# Interface replacements in a helical minibinder against an HhH-GPD domain protein

The most distinctive feature of the target site was a phenylalanine in a loop, its aromatic ring open to a partner, followed directly by a short helix carrying two methionines. The target was an HhH-GPD domain-containing protein from a Rhodothermales bacterium, a member of a superfamily best known for DNA repair glycosylases. All structures and binding outcomes described here were computed, not measured in a laboratory.

Target sequence: MGGLARLIDNKVQHGAATLDEGADQLLESDGNALLIGILLDQRIKAEMAFTGPLKMRQRLGHLDMRKISKMDLEKLQDVFREKPAVHSFANMMAGRVQELAQTLVDEYKGDGANLWSDGSDLKTIQKRLGKIKGFGPSKCAMVGDALDLFGHRSF

Starting binder sequence: SSEIDRLKDEIEVEKDPARLEELFDQLEDELAKEIDANAGDDPKVDALYDMGHRILERMGKAREAQQ

Backbone model:
Amino acid sequence: MGGLARLIDNKVQHGAATLDEGADQLLESDGNALLIGILLDQRIKAEMAFTGPLKMRQRLGHLDMRKISKMDLEKLQDVFREKPAVHSFANMMAGRVQELAQTLVDEYKGDGANLWSDGSDLKTIQKRLGKIKGFGPSKCAMVGDALDLFGHRSF
Amino acid sequence: SSEIDRLKDEIEVEKDPARLEELFDQLEDELAKEIDANAGDDPKVDALYDMGHRILERMGKAREAQQ
């Protein structure tokens, strides 16, 4: 069973999907944080992936897609490597998050919530997500449940 | 790819922690390119991430043995 199922169980058992109430709150309130969590959910525990956006916000002082997209990559990689690391593939994932940030700036006015906030059905949202680098079929398949878990949309 | 294979071989025999970090950084770069080239092929992408993950596990065990 996938890491999203574990996040759902965590919320039931412990009151927080990521086991960190601050991380849950960020994911519930910020569509950019949610997309970053989904992107980072690769070969690490889902709790670590979905807590990554909070680590970023704490270390950067913001989670602004325009600032992240323009940031020196080596400095963003340093943010990801600071202990506890955002991801085991810190250098690679810093780059992928920066590319996501640029796509969100270019196509979604810097706000990931624009992928789903117009009322579009799940298939449409999945198609939009699949056009973004780093989101293959598996990540697209999970997006509906992730949106539901964190209170953005229900399907 | 041949570059990924070369880096895997070098990492396997390297004992210097600083050099291992440099080699893994290079491997990450090459894996990123290969993952991009196989976008949409989830089994292939997952296999590439798995390869990197297993190398990280071996490196972590080597670091622990040196402590």

The phenylalanine was target F89. Near it lay target A90, N91, M92 and M93, and around this patch stood the basic target residues R43, K83, R96 and K133. The binder was a 67-residue helical minibinder that met the site with helices 2 and 3.

In the starting model, binder F24 and L56 packed against target F89, while binder Y49 covered target Q42, F89, M92 and M93 and hydrogen-bonded to target R96. Binder E28 hydrogen-bonded to the backbone of target N91 and M92. Binder D46 and D50 formed salt bridges with target R43, and binder D36 did so with target R96 and K133.

Each step below tested one or more replacements on the parent, meaning the best design up to that point.

## Step 1: Y49I and G52L

Against the target, the Y49I, G52L variant was predicted to perform far worse than the parent, which was retained. Both positions sat on helix 3. Y49 had spanned target Q42, F89, M92 and M93 and hydrogen-bonded to target R96, whereas G52 had only grazed target F89. The variant could not be placed reliably on the target, so no new contacts could be read. Isoleucine has neither an aromatic ring nor a polar group, which may have weakened the centre of the interface, but the share due to G52L was not separated.

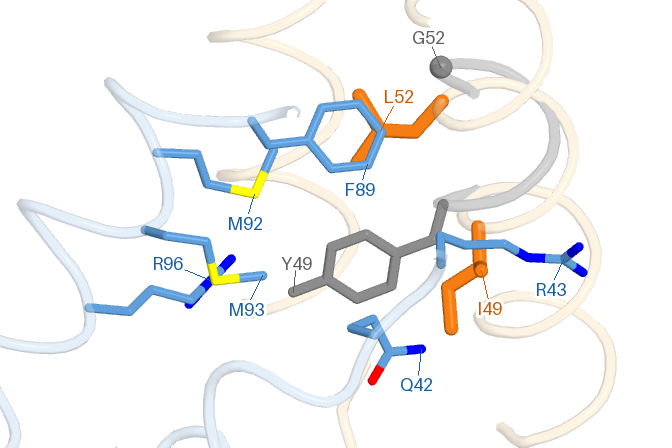
Close-up of Y49I and G52L laid onto the earlier design's pose, with the old side chains in gray, the new ones in orange and target residues Q42, R43, F89, M92, M93 and R96 in blue. These views use one predicted model apiece and draw its polar contacts as dashes; the description keeps to bonds found in a majority of the models.

## Step 2: E28L and Y49F

For E28L with Y49F, the predicted change in binding was a decrease, and the parent stayed in place. On helix 2, E28 had packed on target F89, N91 and M92 and hydrogen-bonded to the backbone of N91 and M92. The modelled binder moved to a different placement, where L28 made only marginal contact with target P137 and S138, and F49 packed on target G130, G136 and P137. Binder F24, D25 and A32 also lost their listed contacts with target F89, N91 and R96. Leucine cannot replace the hydrogen bonds of a glutamate side chain, a likely contributor, although the effect of Y49F was not isolated.

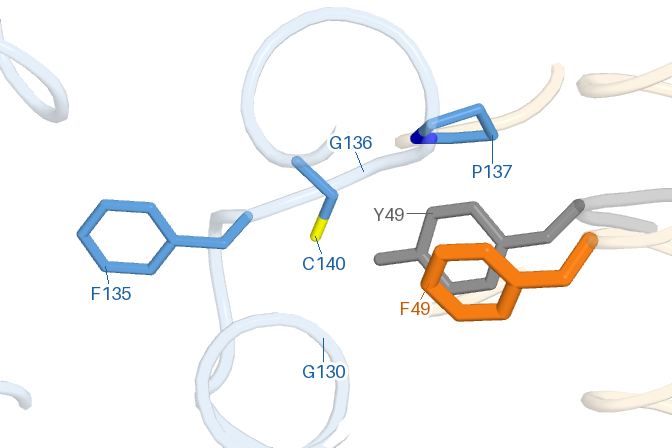
Close-up of Y49F with the old binder laid onto the new pose, showing target residues G130, F135, G136, P137 and C140.

## Step 3: D25N, D46W, Y49K and H53Y

Checked in silico, the combination of D25N, D46W, Y49K and H53Y looked like a large binder downgrade, and the parent was kept. In the parent, D25 hydrogen-bonded to target N91, D46 formed a salt bridge with target R43, Y49 covered the F89 and methionine patch, and H53 packed on target R43. No dependable placement emerged for the variant. The replacements removed two negative charges and added a positive one near basic target residues, a plausible source of the predicted loss, but the four effects could not be told apart.

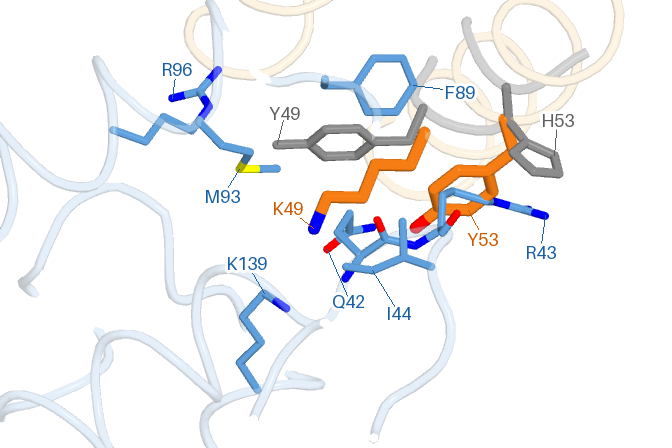
Close-up of Y49K and H53Y laid onto the earlier design's pose, with target residues Q42, R43, I44, F89, M93, R96 and K139.

## Step 4: D25N

Under D25N alone, interaction with the target was predicted to be essentially unaffected, so the parent did not change. N25 on helix 2 kept the hydrogen bond to target N91 that D25 had made. Elsewhere, the salt bridge between binder D46 and target R43 was no longer seen. Asparagine is close to aspartate in size and remains polar, which probably explains why the local contact survived the loss of charge.

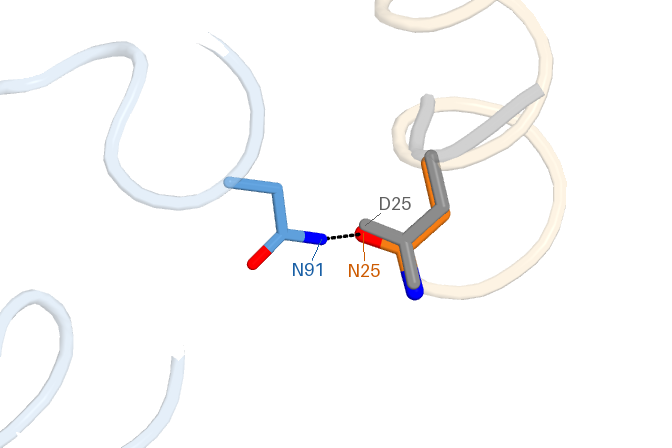
Close-up of D25N with target residue N91.

## Step 5: F24W, E28D, A32S and Y49F

The joint replacement F24W, E28D, A32S and Y49F was predicted to enhance affinity for the target, and this variant became the new parent. W24 still packed on target F89 and added a hydrogen bond to the backbone of target S88. D28 kept its packing on target F89 and N91, lost that on M92, and hydrogen-bonded to the backbone of target A90, N91 and M92. S32 still packed on target M92, but the backbone hydrogen bond from position 32 to target R96 was gone. F49 gave up the tyrosine's hydrogen bond to target R96 while packing on target Q42, R43, F89, M92 and M93.

Elsewhere, binder E21 gained a salt bridge with target K83 and D25 gained one with target R81. D25 now reached target N91 through its backbone instead of its side chain, and binder D42 lost its contacts with target P137 and S138. The larger aromatic surface of tryptophan suits a phenylalanine partner, but the gain belonged to the set and could not be assigned to one member.

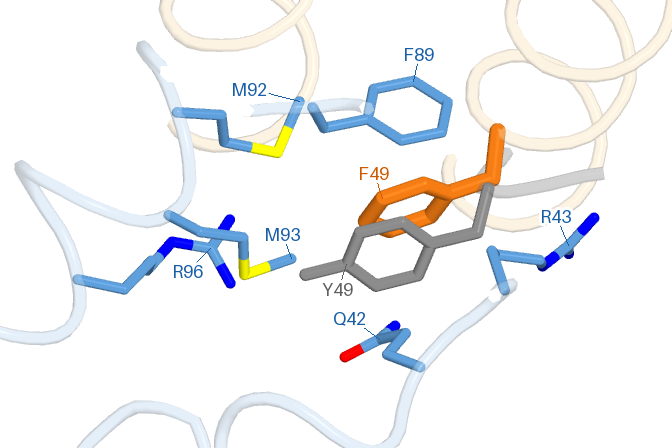
Close-up of Y49F with target residues Q42, R43, F89, M92, M93 and R96.

## Step 6: D28G, D29G, F49W and H53N

Against the target, the D28G, D29G, F49W, H53N variant was predicted to perform far worse than the parent, which was carried forward unchanged. D28 had hydrogen-bonded to the backbone of target A90, N91 and M92, and its neighbour D29 had hydrogen-bonded to and packed on target N91. F49 had covered the central patch, and H53 had made slight contact with target R43 and F89. The variant had no trustworthy placement. Glycine has no side chain with which to make the contacts of D28 and D29, a likely part of the loss, though F49W and H53N were tested only alongside it.

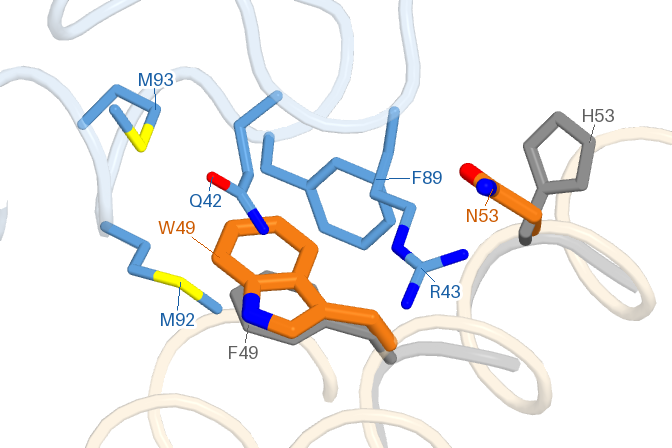
Close-up of F49W and H53N with target residues Q42, R43, F89, M92 and M93.

## Step 7: P17L

For P17L, the predicted change in binding was an increase, and the variant became the parent. Position 17, on helix 2, had no lasting contact with the target before or after the replacement. The recorded gains lay on helix 3, where binder H53 now packed on target R43 and F89. Any effect of L17 was therefore indirect, and the contacts did not show how it arose.

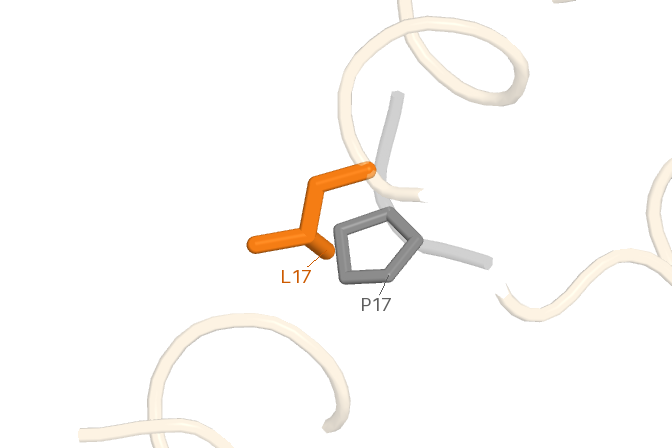
Close-up of P17L, where no target residue is close enough to be drawn.

## Step 8: K8R and D25N

Checked in silico, K8R with D25N looked like a binder upgrade and replaced the parent. Position 8, on helix 1, made no lasting target contact with either side chain. At position 25 the salt bridge with target R81 disappeared, while the backbone hydrogen bond to target N91 remained. Binder D29 added a hydrogen bond to target Q77. That extra bond may have helped, but the contacts did not fully explain the gain. D25N alone had been predicted neutral in the starting design, and its effect here was not separated from that of K8R.

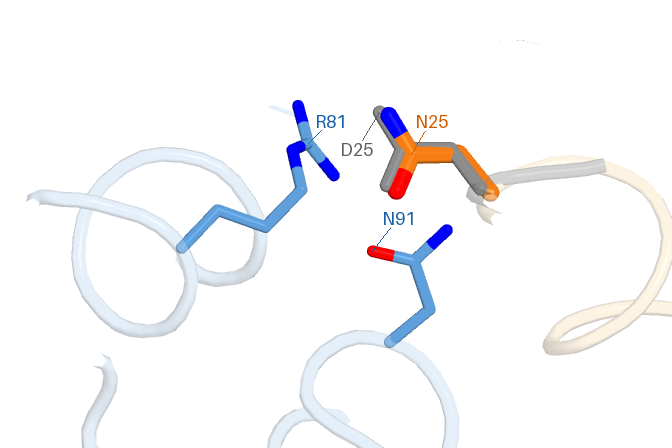
Close-up of D25N with target residues R81 and N91.

## Step 9: E12L

Under E12L, interaction with the target was predicted to be about the same, and the parent was retained. Position 12, on helix 1, touched nothing on the target in either form. Binder L56 gained packing on target S88, while D29 lost its hydrogen bond to target Q77. With no direct contact at position 12, a small net effect was unsurprising.

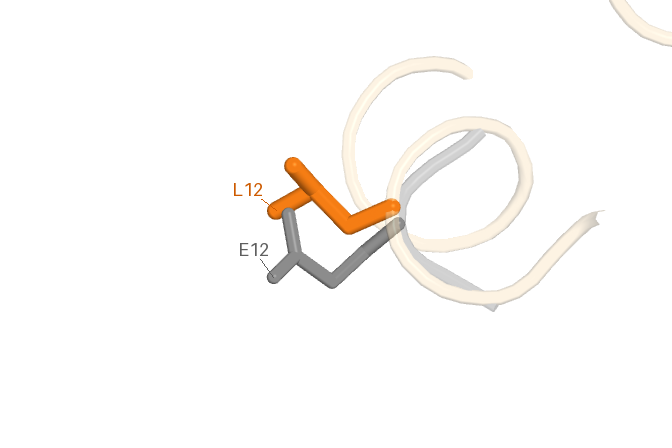
Close-up of E12L, where no target residue is close enough to be drawn.

## Step 10: L31F

The L31F replacement was predicted to reduce affinity for the target, and the parent was kept. L31 on helix 2 had made only light contact with target F89 and M92, and F31 packed on both. Binder I35 gained a backbone hydrogen bond to target R96 but lost its packing on target M92, and A37 gained packing on target R96 and K133. D29 lost its hydrogen bond to target Q77, and binder D36 no longer sat close to the like-charged target E99. The bulkier ring may have disturbed its neighbours, at a cost greater than its own added packing.

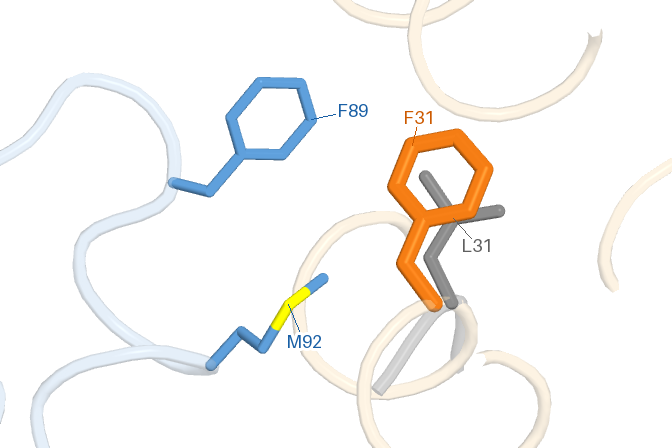
Close-up of L31F with target residues F89 and M92.

## Step 11: D28K, D29N, F49Y and D50E

Against the target, the D28K, D29N, F49Y, D50E variant was predicted to perform far worse than the parent, which stayed as it was. The parent's D28 bonded to the backbone of target A90, N91 and M92, D29 to target Q77 and N91, and D50 to target R43 through a salt bridge, while F49 covered the central patch. None of these contacts could be confirmed in the variant, whose placement was uncertain. D28K replaced a negative side chain with a longer, positive one, a probable source of trouble, but the other three replacements were not tested apart from it.

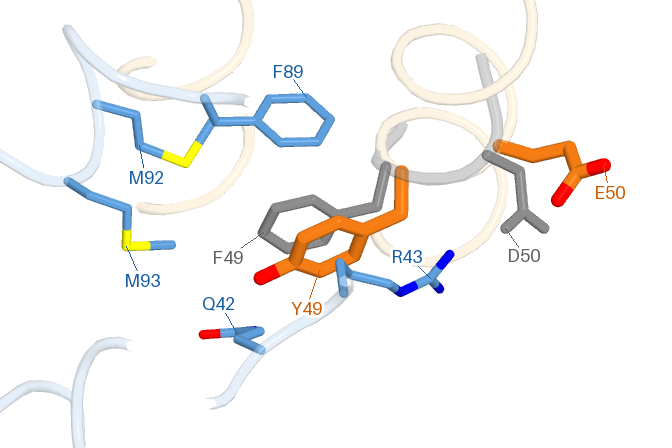
Close-up of F49Y and D50E laid onto the earlier design's pose, with target residues Q42, R43, F89, M92 and M93.

## Step 12: W24H

For W24H, the predicted change in binding was a large decrease, and the parent was retained. H24 still packed on target F89. Binder N25 gained a hydrogen bond to target N91, and L31 gained packing on target F89 and M92. In exchange, D29 lost its hydrogen bond to target Q77 and its packing on N91, and D46 lost a backbone hydrogen bond to target R43. Histidine is smaller and more polar than tryptophan, so it probably made a poorer partner for F89 even while touching it.

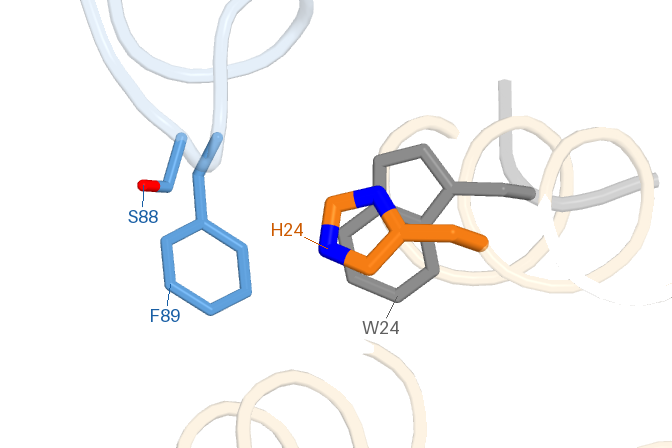
Close-up of W24H with target residues S88 and F89.

## Step 13: F49L and L56Y

Checked in silico, F49L with L56Y looked like a wash, and the parent did not change. L49 kept the packing on target Q42, R43, F89 and M92 but lost that on M93. Y56 packed on target S88, where L56 had packed on F89. D29 lost its hydrogen bond to target Q77, and H53 lost its packing on F89. Leucine is also hydrophobic, which may be why most of the central packing persisted, though one replacement could have masked the effect of the other.

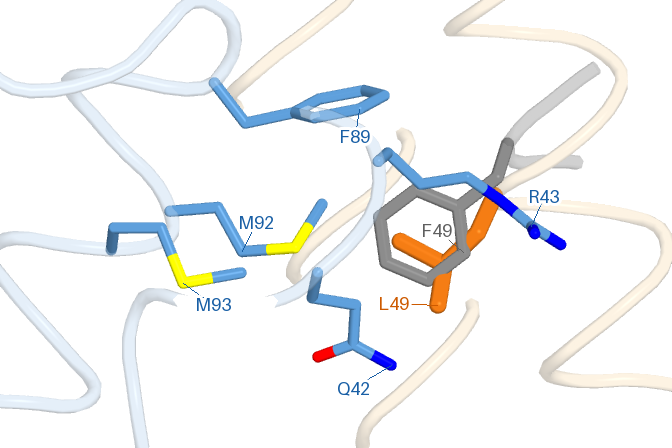
Close-up of F49L with target residues Q42, R43, F89, M92 and M93.

## Step 14: D28Y

Under D28Y, interaction with the target was predicted to be strongly disfavoured, and the parent was kept. D28 had packed on target F89 and N91 and hydrogen-bonded to the backbone of target A90, N91 and M92. The single replacement was enough to leave the model without a reliable placement. Tyrosine is much larger than aspartate and carries no negative charge, so it probably could not fill the same role.

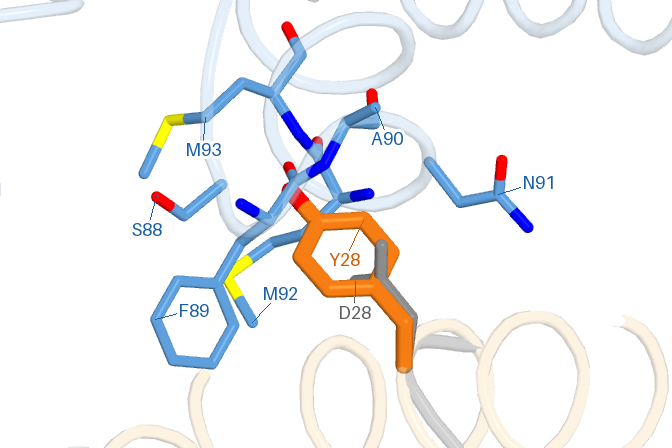
Close-up of D28Y laid onto the earlier design's pose, with target residues S88, F89, A90, N91, M92 and M93.

## Step 15: N25Y and H53W

The N25Y, H53W pair was predicted to reduce affinity for the target, and the parent remained in place. Y25 kept the backbone hydrogen bond to target N91 and added packing on target R81 and N91. W53 kept the hydrogen bond to the backbone of target R43 and the packing on R43 and F89, and added packing on S88. The contacts alone therefore did not explain the decline, and neither replacement could be singled out.

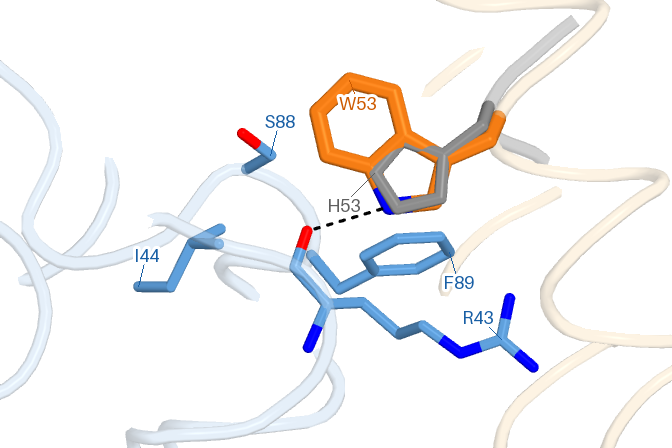
Close-up of H53W with target residues R43, I44, S88 and F89.

## Step 16: D29N and S32K

Against the target, the D29N, S32K variant was predicted to perform far worse than the parent, which was again retained. D29 had hydrogen-bonded to target Q77 and N91 and packed on N91, while S32 had packed on target M92 and hydrogen-bonded to target R96. The variant gave no dependable placement. Lysine brought a positive charge close to target R96, a likely source of repulsion, but the contribution of D29N was not separated.

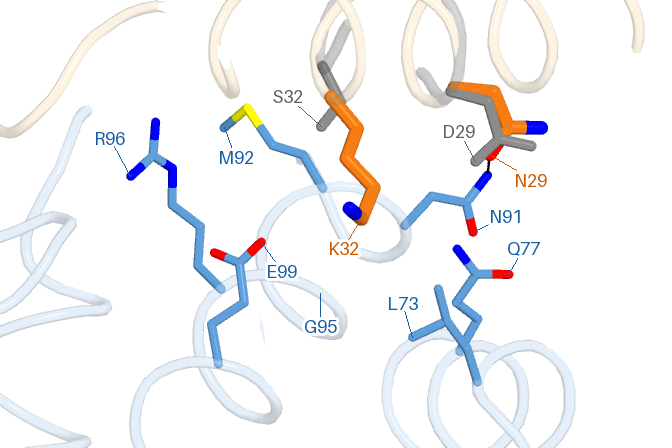
Close-up of D29N and S32K with target residues L73, Q77, N91, M92, G95, R96 and E99.

## The final design

The best design was the parent established by K8R with D25N. Relative to the start it carried K8R, P17L, F24W, D25N, E28D, A32S and Y49F, and it was predicted to bind far better.

Final binder sequence: SSEIDRLRDEIEVEKDLARLEELWNQLDDELSKEIDANAGDDPKVDALFDMGHRILERMGKAREAQQ

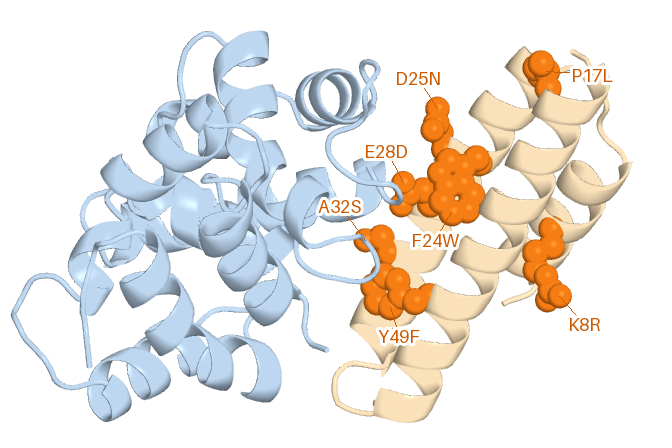
The whole final complex, with the target in pale blue, the binder in pale orange and the side chains that differ from the start as orange spheres.

## What this target wants from a binder

The predictions favored a large aromatic side chain opposite target F89. At position 24, tryptophan belonged to an improved set, and its replacement by histidine alone was strongly unfavorable. At position 49, the predictions favored a hydrophobic side chain over target F89, M92 and M93. Phenylalanine served in the final design, and leucine was tolerated alongside L56Y. Isoleucine, lysine, tryptophan and a return to tyrosine appeared only in much weaker combinations, so their own effects remain open.

Position 28 gave the clearest polar lesson. A short acidic side chain, aspartate, bonded to the backbone of target A90, N91 and M92, and tyrosine alone was strongly disfavored there. Leucine, glycine and lysine also fell in weaker variants, but never alone. Aspartate at position 29 complemented it by reaching target Q77 and N91. The Q77 bond also vanished in variants predicted to be neutral, so it did not appear decisive.

The basic rim favored acidic partners: binder D46 and D50 for target R43, D36 for R96 and K133, and E21 for K83. These pairings rest on the modelled contacts, since none was tested by a replacement of its own. At position 32, small serine fitted beside target M92 and R96, and the predictions advise against lysine there, with the caution that it was tested together with D29N.

Extra bulk was not reliably useful. L31F added packing yet was predicted to weaken binding, as was N25Y with H53W. Position 25 accepted asparagine in place of aspartate. Away from the interface, P17L was favored and E12L was neutral, a reminder that contacts alone do not account for every predicted change.